# Mutating a minibinder against a YaeQ family protein

The target is a YaeQ family protein from an Acidobacteriota bacterium.

Target sequence: MALTATIYNLDIDLADIDRGIYERLDLRVARQPSETVEYMLMRVFAYCLEYADGIALTEGVAAGDEPAVLIRDLTGRINAWIEVGMPDADRLHRGHKRAGRAAVYTHRDVRKLLAQLAAANVHRLPDIPVYAFERSFVDEVASLIERRCHLSLSITERELYLEIGGRTFAMTIVEHRAP

Starting binder sequence: MTEEEEKEFKKKSVSEQFEIIFDEAEEYKKENEGSSDSPENEEYKKQFHEMMKRMSREIFKAAKKQAKQ

The two are predicted to dock like this:
């Protein structure tokens, strides 16, 4: 049998205080063989931080011409294009133009990412926030993720609390914008 | 939150604190179904929001202390 995706069932208690969102989520996430657990986890964090009516996780690295996370309005049009990691500048530009809003959530070197996007002359790059996570936080949480697990996630003013497997973590998400 | 309520909240485990946040949010939702727009309701919403922020910040502080041990 050819390599197949690994399915993760994540029960997430989400408390986003600034947005007044309190949801108990049951996410089924497909991780492709070529996808790291860290990248999958960034897709999950982006989903939670962007949670809204019409939000969807895509197939991750297998998603073709779709972002990692998207939001559709009531007419079915994409109105948010959310990338993770180190997105291709051309894809980000096209997605931003199509949706009118884009964002990047990264666990990678944010200085390198911003330099790459600036060098590619991405139109209206200052309108696209880049949210940086601490790599050590993402790596450690990734080591605790199991195919079925529970997460408690709280966000206030970019201060992120996470509980998983009886362990607790805290970090501050840093927002970057091109000058 | 009163000083006494805050003291009791701080004594709880982080897991218990998180469950209190969810219970408060659910209760708030029930109490505000069909509520009218009035100055009293807007003030109540502000007070609820500030209470939730205070609790969330306590959870964050506790988690940071634990990470430093």
């Amino acid at each position: 049998m050819a390599l197949t995706a690994t399915i993760y069932n994540l029960d997430i208690d989400l408390a986003d205080i600034d947005r007044g969102i309190y949801e108990r989520l049951d996410l089924r996430v497909a991780r492709q063989p070529s996808e790291t657990v860290e990248y999958m986890l960034m897709r999950v964090f982006a989903y939670c931080l962007e949670y809204a009516d019409g939000i969807a996780l895509t197939e991750g690295v297998a998603a073709g011409d779709e972002p990692a996370v998207l939001i559709r309005d009531l007419t079915g049009r994409i109105n948010a294009w959310i990338e993770v990691g180190m997105p291709d500048a051309d894809r980000l530009h096209r997605g931003h133009k199509r949706a009118g809003r884009a964002a990047v959530y990264t666990h990678r070197d944010v200085r390198k990412l911003l330099a790459q996007l600036a060098a590619a002359n991405v139109h209206r790059l200052p309108d696209i926030p880049v949210y940086a996570f601490e790599r050590s936080f993402v790596d450690e949480v990734a080591s605790l993720i199991e195919r079925r697990c529970h997460l408690s996630l709280s966000i206030t003013e970019r201060e992120l609390y996470l509980e998983i497997g009886g362990r607790t973590f805290a970090m501050t998400i840093v927002e970057h914008r091109a000058p | 939150m009163t000083e006494e309520e805050e003291k009791e909240f701080k004594k709880k485990s982080v897991s218990e604190q998180f469950e209190i946040i969810f219970d408060e949010a659910e209760e708030y939702k029930k109490e505000n179904e069909g509520s009218s727009d009035s100055p009293e309701n807007e003030e109540y919403k502000k007070q609820f929001h500030e209470m939730m922020k205070r609790m969330s910040r306590e959870i964050f502080k506790a988690a940071k202390k634990q990470a430093k041990q």

All structures and all changes in binding described here come from prediction, not from measurement.

## Trial 1: F60I

Binder Phe60, on helix 3, rests against target Glu159, Leu160, Ala170 and Met171. Replacing it with isoleucine is predicted to be tolerated, and the starting design remains the template, the best design so far. Ile60 touches target Glu159 and Tyr161, while binder Lys64 gains a salt bridge to Glu159 and contact with Ala170. These gains may offset the missing ring.

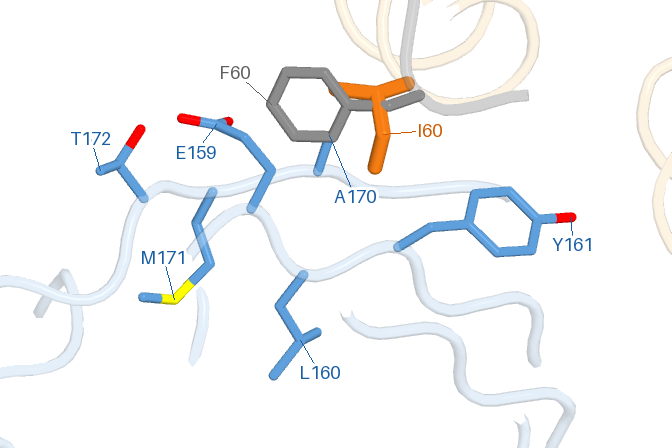
F60I near target Glu159, Tyr161 and Ala170, with the old side chain gray, the new one orange and target residues blue. Only one of the repeated predictions is pictured each time, with dashes for its possible hydrogen bonds; the description keeps to bonds found in a majority of the models.

## Trial 2: A25G

On helix 2, binder Ala25 sits against target Tyr22, and glycine removes its methyl group. The mutation is predicted to be strongly advantageous and enters the template. Gly25 only grazes Tyr22, and binder His49 loses contact with target Ile17. The contacts do not explain the gain, and glycine usually destabilizes a helix. Possibly the methyl group crowds Tyr22.

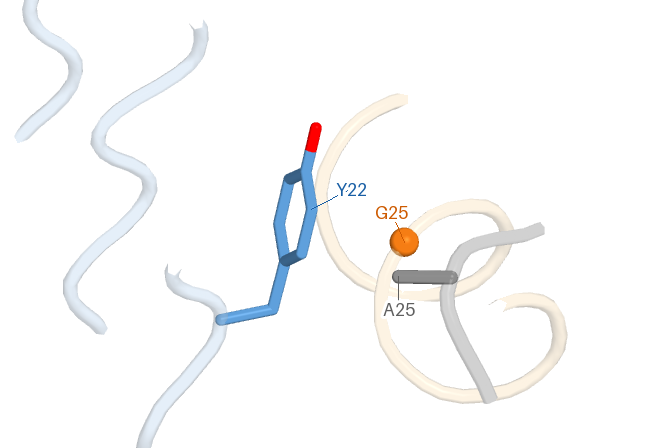
A25G beside target Tyr22.

## Trial 3: F60W

In the A25G template, tryptophan replaces binder Phe60 over target Glu159, Leu160, Ala170 and Met171. Predicted binding is about the same, so the template stays. Trp60 keeps those contacts and adds hydrogen bonds to the backbone of Leu160 and Met171. The new bonds may do little more than repay the cost of displacing water.

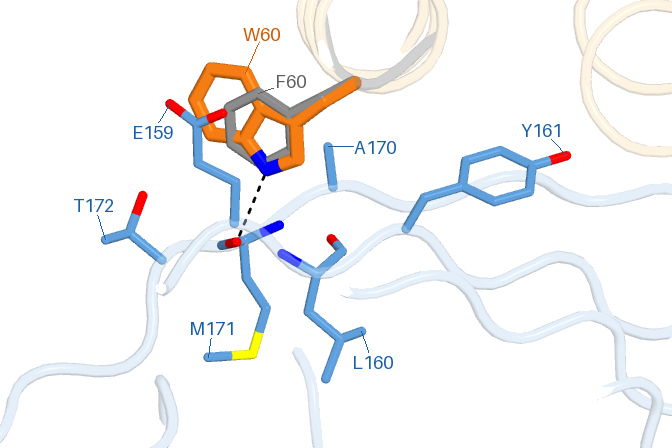
F60W with target Glu159, Leu160, Ala170 and Met171.

## Trial 4: F60Y

Tyrosine adds a hydroxyl to binder Phe60, whose ring covers target Glu159, Leu160, Ala170 and Met171. This is predicted to be tolerated, without benefit, and is not kept. Tyr60 covers the same patch and hydrogen bonds to target Thr172, suggesting that nonpolar contact matters more here than an added polar bond.

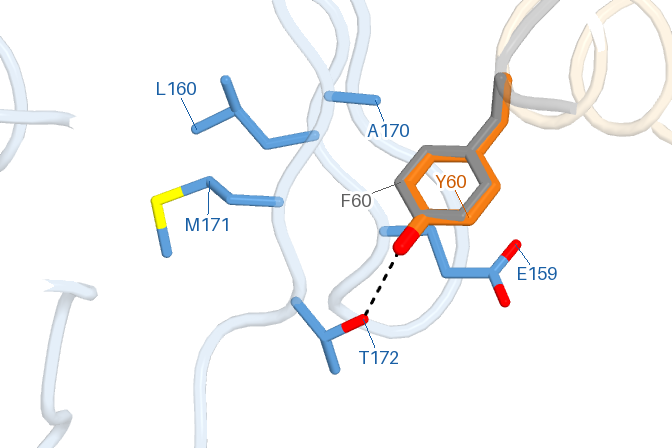
F60Y among target Glu159, Leu160, Ala170, Met171 and Thr172.

## Trial 5: F18L

Binder Phe18 reaches from helix 2 across the target's strands, touching Asp13, Ser152, Leu153, Ser154 and Tyr161. Leucine in its place is predicted to be severely damaging, and the template keeps phenylalanine.

Leu18 meets only target Tyr161 and Glu163. Binder Phe22 also changes partners, leaving target Tyr22, Glu23 and Arg24 for Ala15 and Ser152. The broad, flat ring at position 18 probably covers the sheet in a way leucine cannot, and Phe22 may slide toward the vacancy at the expense of its own site.

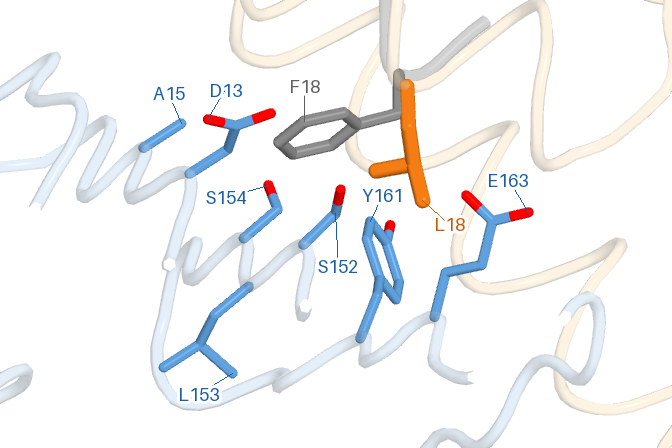
F18L with target Asp13, Ser152, Leu153, Ser154, Tyr161 and Glu163.

## Trial 6: D23Y

Binder Asp23, on helix 2, makes marginal contact with target Arg24 and is mutated to tyrosine. The predicted effect is neutral, leaving the template unchanged. Tyr23 finds no lasting partner on the target, so this position probably lies too far toward the edge to contribute.

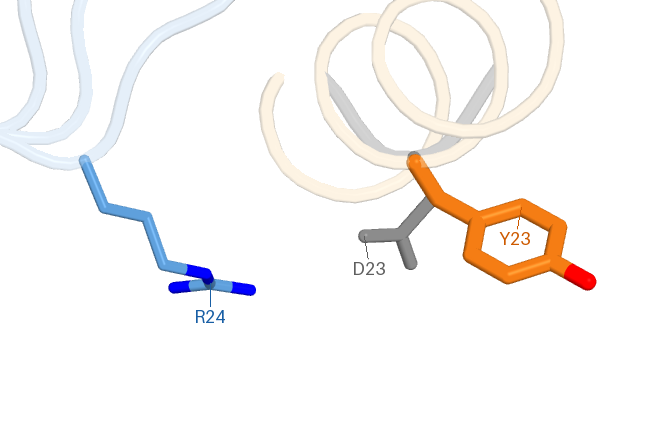
D23Y and target Arg24.

## Trial 7: I21L

Binder Ile21, on helix 2, only brushes target Ala15, Ile17 and Tyr22. Exchanging it for leucine is predicted to be advantageous, and the template becomes I21L/A25G. Leu21 settles against target Ile17, and binder His49 regains its contact with that residue. Leucine branches farther from the backbone than isoleucine, which may let the same nonpolar bulk fit Ile17 better. Its greater preference for helices could also help.

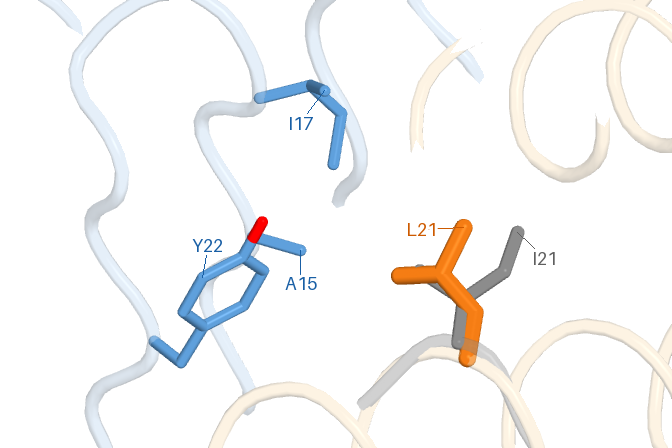
I21L near target Ala15, Ile17 and Tyr22.

## Trial 8: R57K

Lysine replaces binder Arg57, which forms a salt bridge from helix 3 to target Glu157. The swap is predicted to be tolerated, and the template retains arginine. Lys57 pairs with both Glu157 and Glu159 of the target. Either positive side chain seems to suit this acidic patch, where water may weaken the effect of an extra pairing.

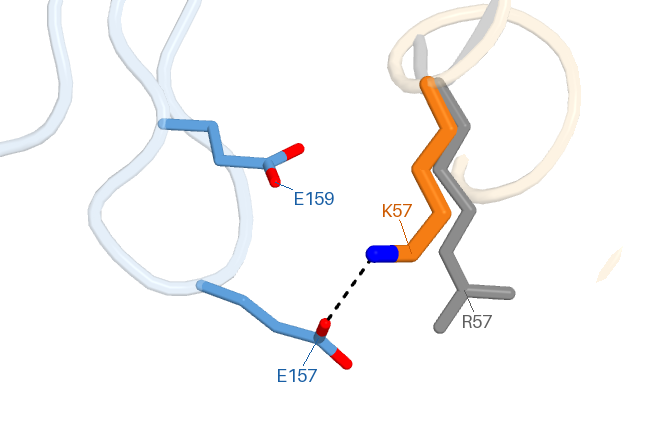
R57K beside target Glu157 and Glu159.

## Trial 9: F60I

Isoleucine now replaces binder Phe60 in the I21L/A25G template, where the ring still contacts target Glu159, Leu160, Ala170 and Met171. Again the prediction is neutral, and Phe60 stays. Ile60 touches target Glu159, Leu160 and Tyr161. Elsewhere, binder His49 hydrogen bonds to the backbone of target Ile17, binder Ser56 leans on target Thr156, and binder Lys64 forms a salt bridge with Glu159. Together these may compensate for the smaller side chain.

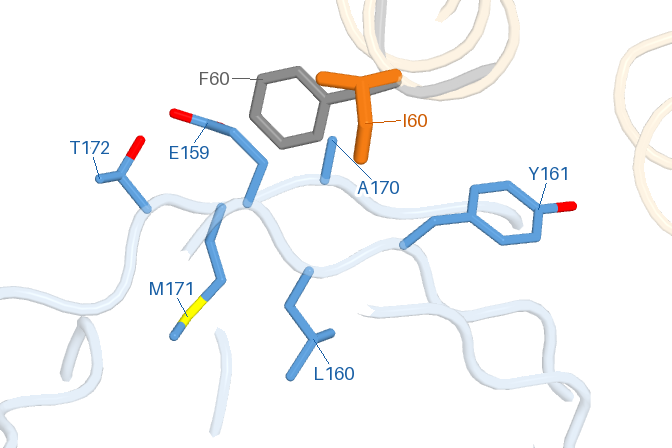
F60I with target Glu159, Leu160, Tyr161, Ala170 and Met171.

## Trial 10: E26L

Binder Glu26, on helix 2, forms a salt bridge with target Arg24 and is changed to leucine. Losing the charge is predicted to be tolerated, though the mutation is not carried forward. Leu26 lies against target Tyr22 instead, apparently trading an ionic contact for a nonpolar one of similar worth.

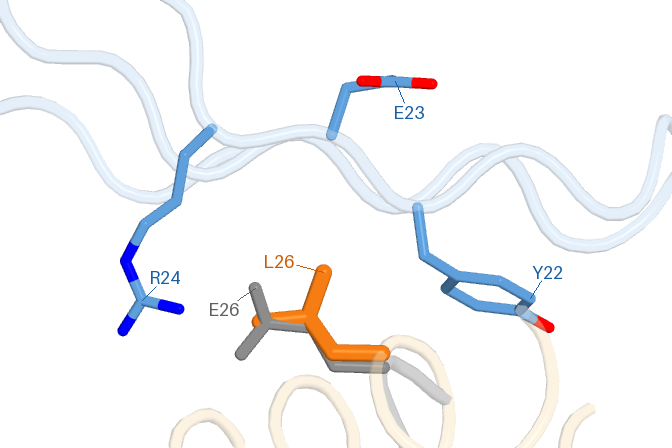
E26L near target Tyr22, Glu23 and Arg24.

## Trial 11: H49K

On helix 3, binder His49 contacts target Ile17 and Asp18. Lysine here makes no appreciable difference to predicted binding, and the template stands. Lys49 touches Asp18 and hydrogen bonds to its backbone, while binder Lys53 gains a salt bridge to the same residue. However, binder positions 49 and 56 both lose contact with Ile17, which may cancel the polar gains.

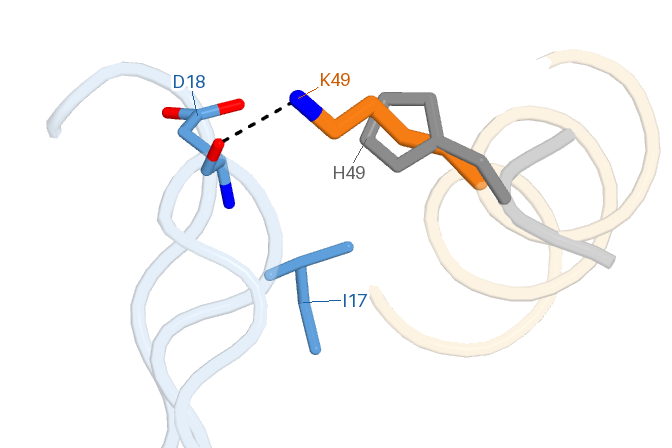
H49K beside target Ile17 and Asp18.

## Trial 12: F60K

Binder Phe60, lying over target Glu159, Leu160, Ala170 and Met171, becomes lysine. The mutation is predicted to be highly damaging and is dropped.

Lys60 touches target Tyr161 and forms a salt bridge with Glu159. Binder Phe48 and Ser56 gain contact with target Tyr22 and Thr156, respectively. On helix 2, though, binder Val14 leaves target Tyr161, and binder Phe18 loses target Asp13 and Leu153. Isoleucine also gives up Ala170 and Met171 without a predicted penalty, so the likelier cause is a charged, flexible side chain in a site suited to a hydrophobic one.

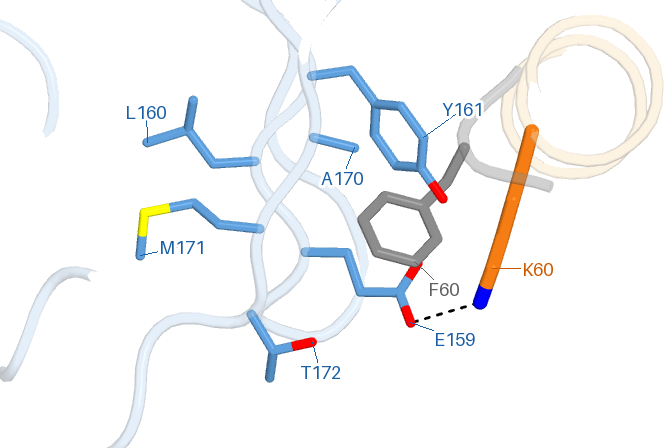
F60K with target Glu159, Leu160, Tyr161, Ala170 and Met171.

## Trial 13: S15A

Binder Ser15, on helix 2, hydrogen bonds to target Glu163, and alanine removes its hydroxyl. This is predicted to be tolerated, with no change of template. Ala15 makes only faint contact with target Tyr161, so the serine's hydrogen bond appears dispensable.

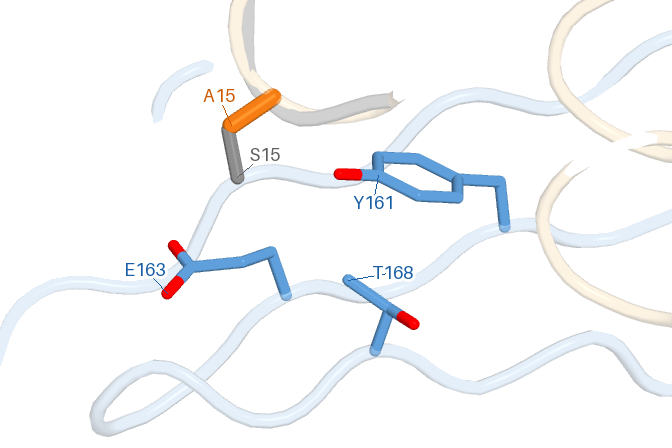
S15A near target Tyr161, Glu163 and Thr168.

## Trial 14: A63F

Phenylalanine replaces binder Ala63, which sits on helix 3 against target Tyr161. The larger residue is predicted to be damaging, and alanine is retained. Phe63 contacts target Thr168, Phe169 and Ala170 instead of Tyr161. Binder Phe60 gains Tyr161 but loses target Met171, and binder Lys64 loses Ala170. New contacts from binder His49 and Ser56 to the target's Ile17 backbone and Thr156 do not make up the difference. The ring probably lacks room in alanine's place and disturbs how helix 3 lies on the sheet.

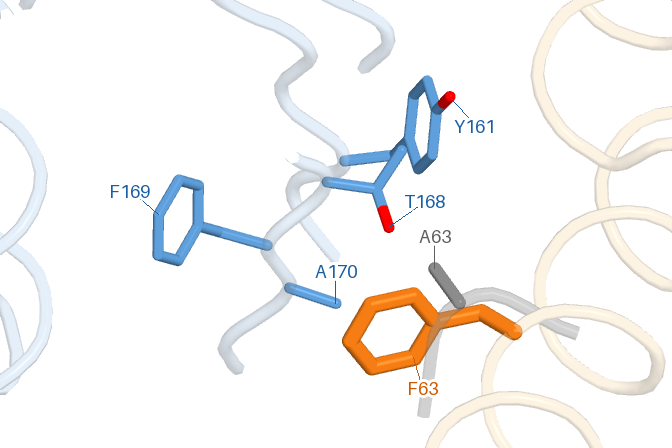
A63F with target Tyr161, Thr168, Phe169 and Ala170.

## Trial 15: S15Y

Binder Ser15, the hydrogen bond partner of target Glu163, is mutated to tyrosine. The predicted outcome is neutral, and serine stays in the template. Tyr15 lies against target Glu163 and Thr168 and hydrogen bonds to the backbone of Gly166. With alanine, serine and tyrosine faring alike, this position seems to have spare room and little influence.

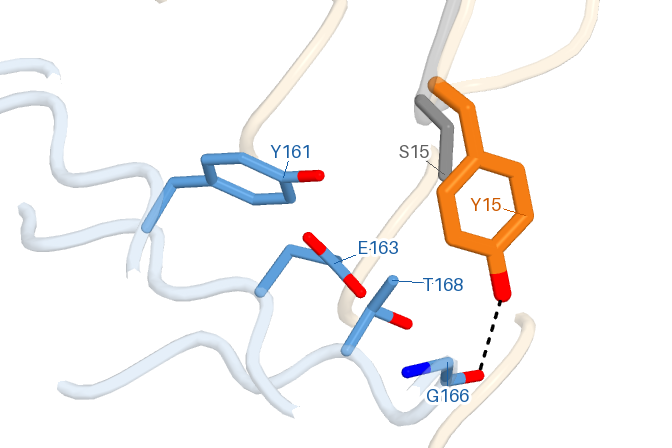
S15Y near target Glu163, Gly166 and Thr168.

## The final design and what this target wants

The best design is I21L/A25G, predicted to bind far better than the starting design.

Final binder sequence: MTEEEEKEFKKKSVSEQFEILFDEGEEYKKENEGSSDSPENEEYKKQFHEMMKRMSREIFKAAKKQAKQ

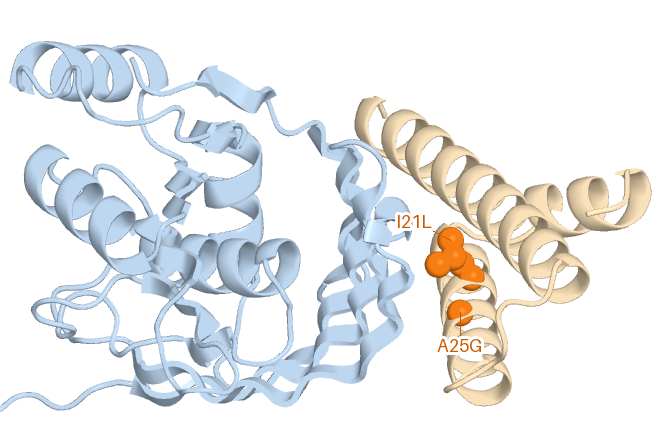
The whole final complex, with the target pale blue, the binder pale orange and the I21L/A25G positions as orange spheres.

The predictions favor a binder that lays hydrophobic side chains from helices 2 and 3 across the target's strands. Binder Phe18 covers the sheet around target Ser152 to Ser154, where its ring is strongly preferred to leucine. Binder position 60 calls for a sizeable, uncharged side chain: phenylalanine, isoleucine, tyrosine and tryptophan all serve, but lysine is disfavored despite the nearby target Glu159. Binder Val14 and Ile59 on target Tyr161, and binder Phe22 and Met52 on target Tyr22, extend the modelled interface, though no trial mutates them.

Shape matters as well. The predictions favor leucine over isoleucine at binder position 21, against target Ile17. They also favor small residues at two positions facing target tyrosines: glycine over alanine at 25, opposite Tyr22, and alanine over phenylalanine at 63, opposite Tyr161.

Binder positions 15, 23, 26, 49 and 57 accept the substitutions tried, and mutations that add hydrogen bonds or salt bridges bring no predicted gain. The changes the predictions argue against are removing the ring at 18, placing a positive charge at 60, and adding bulk at 25 or 63.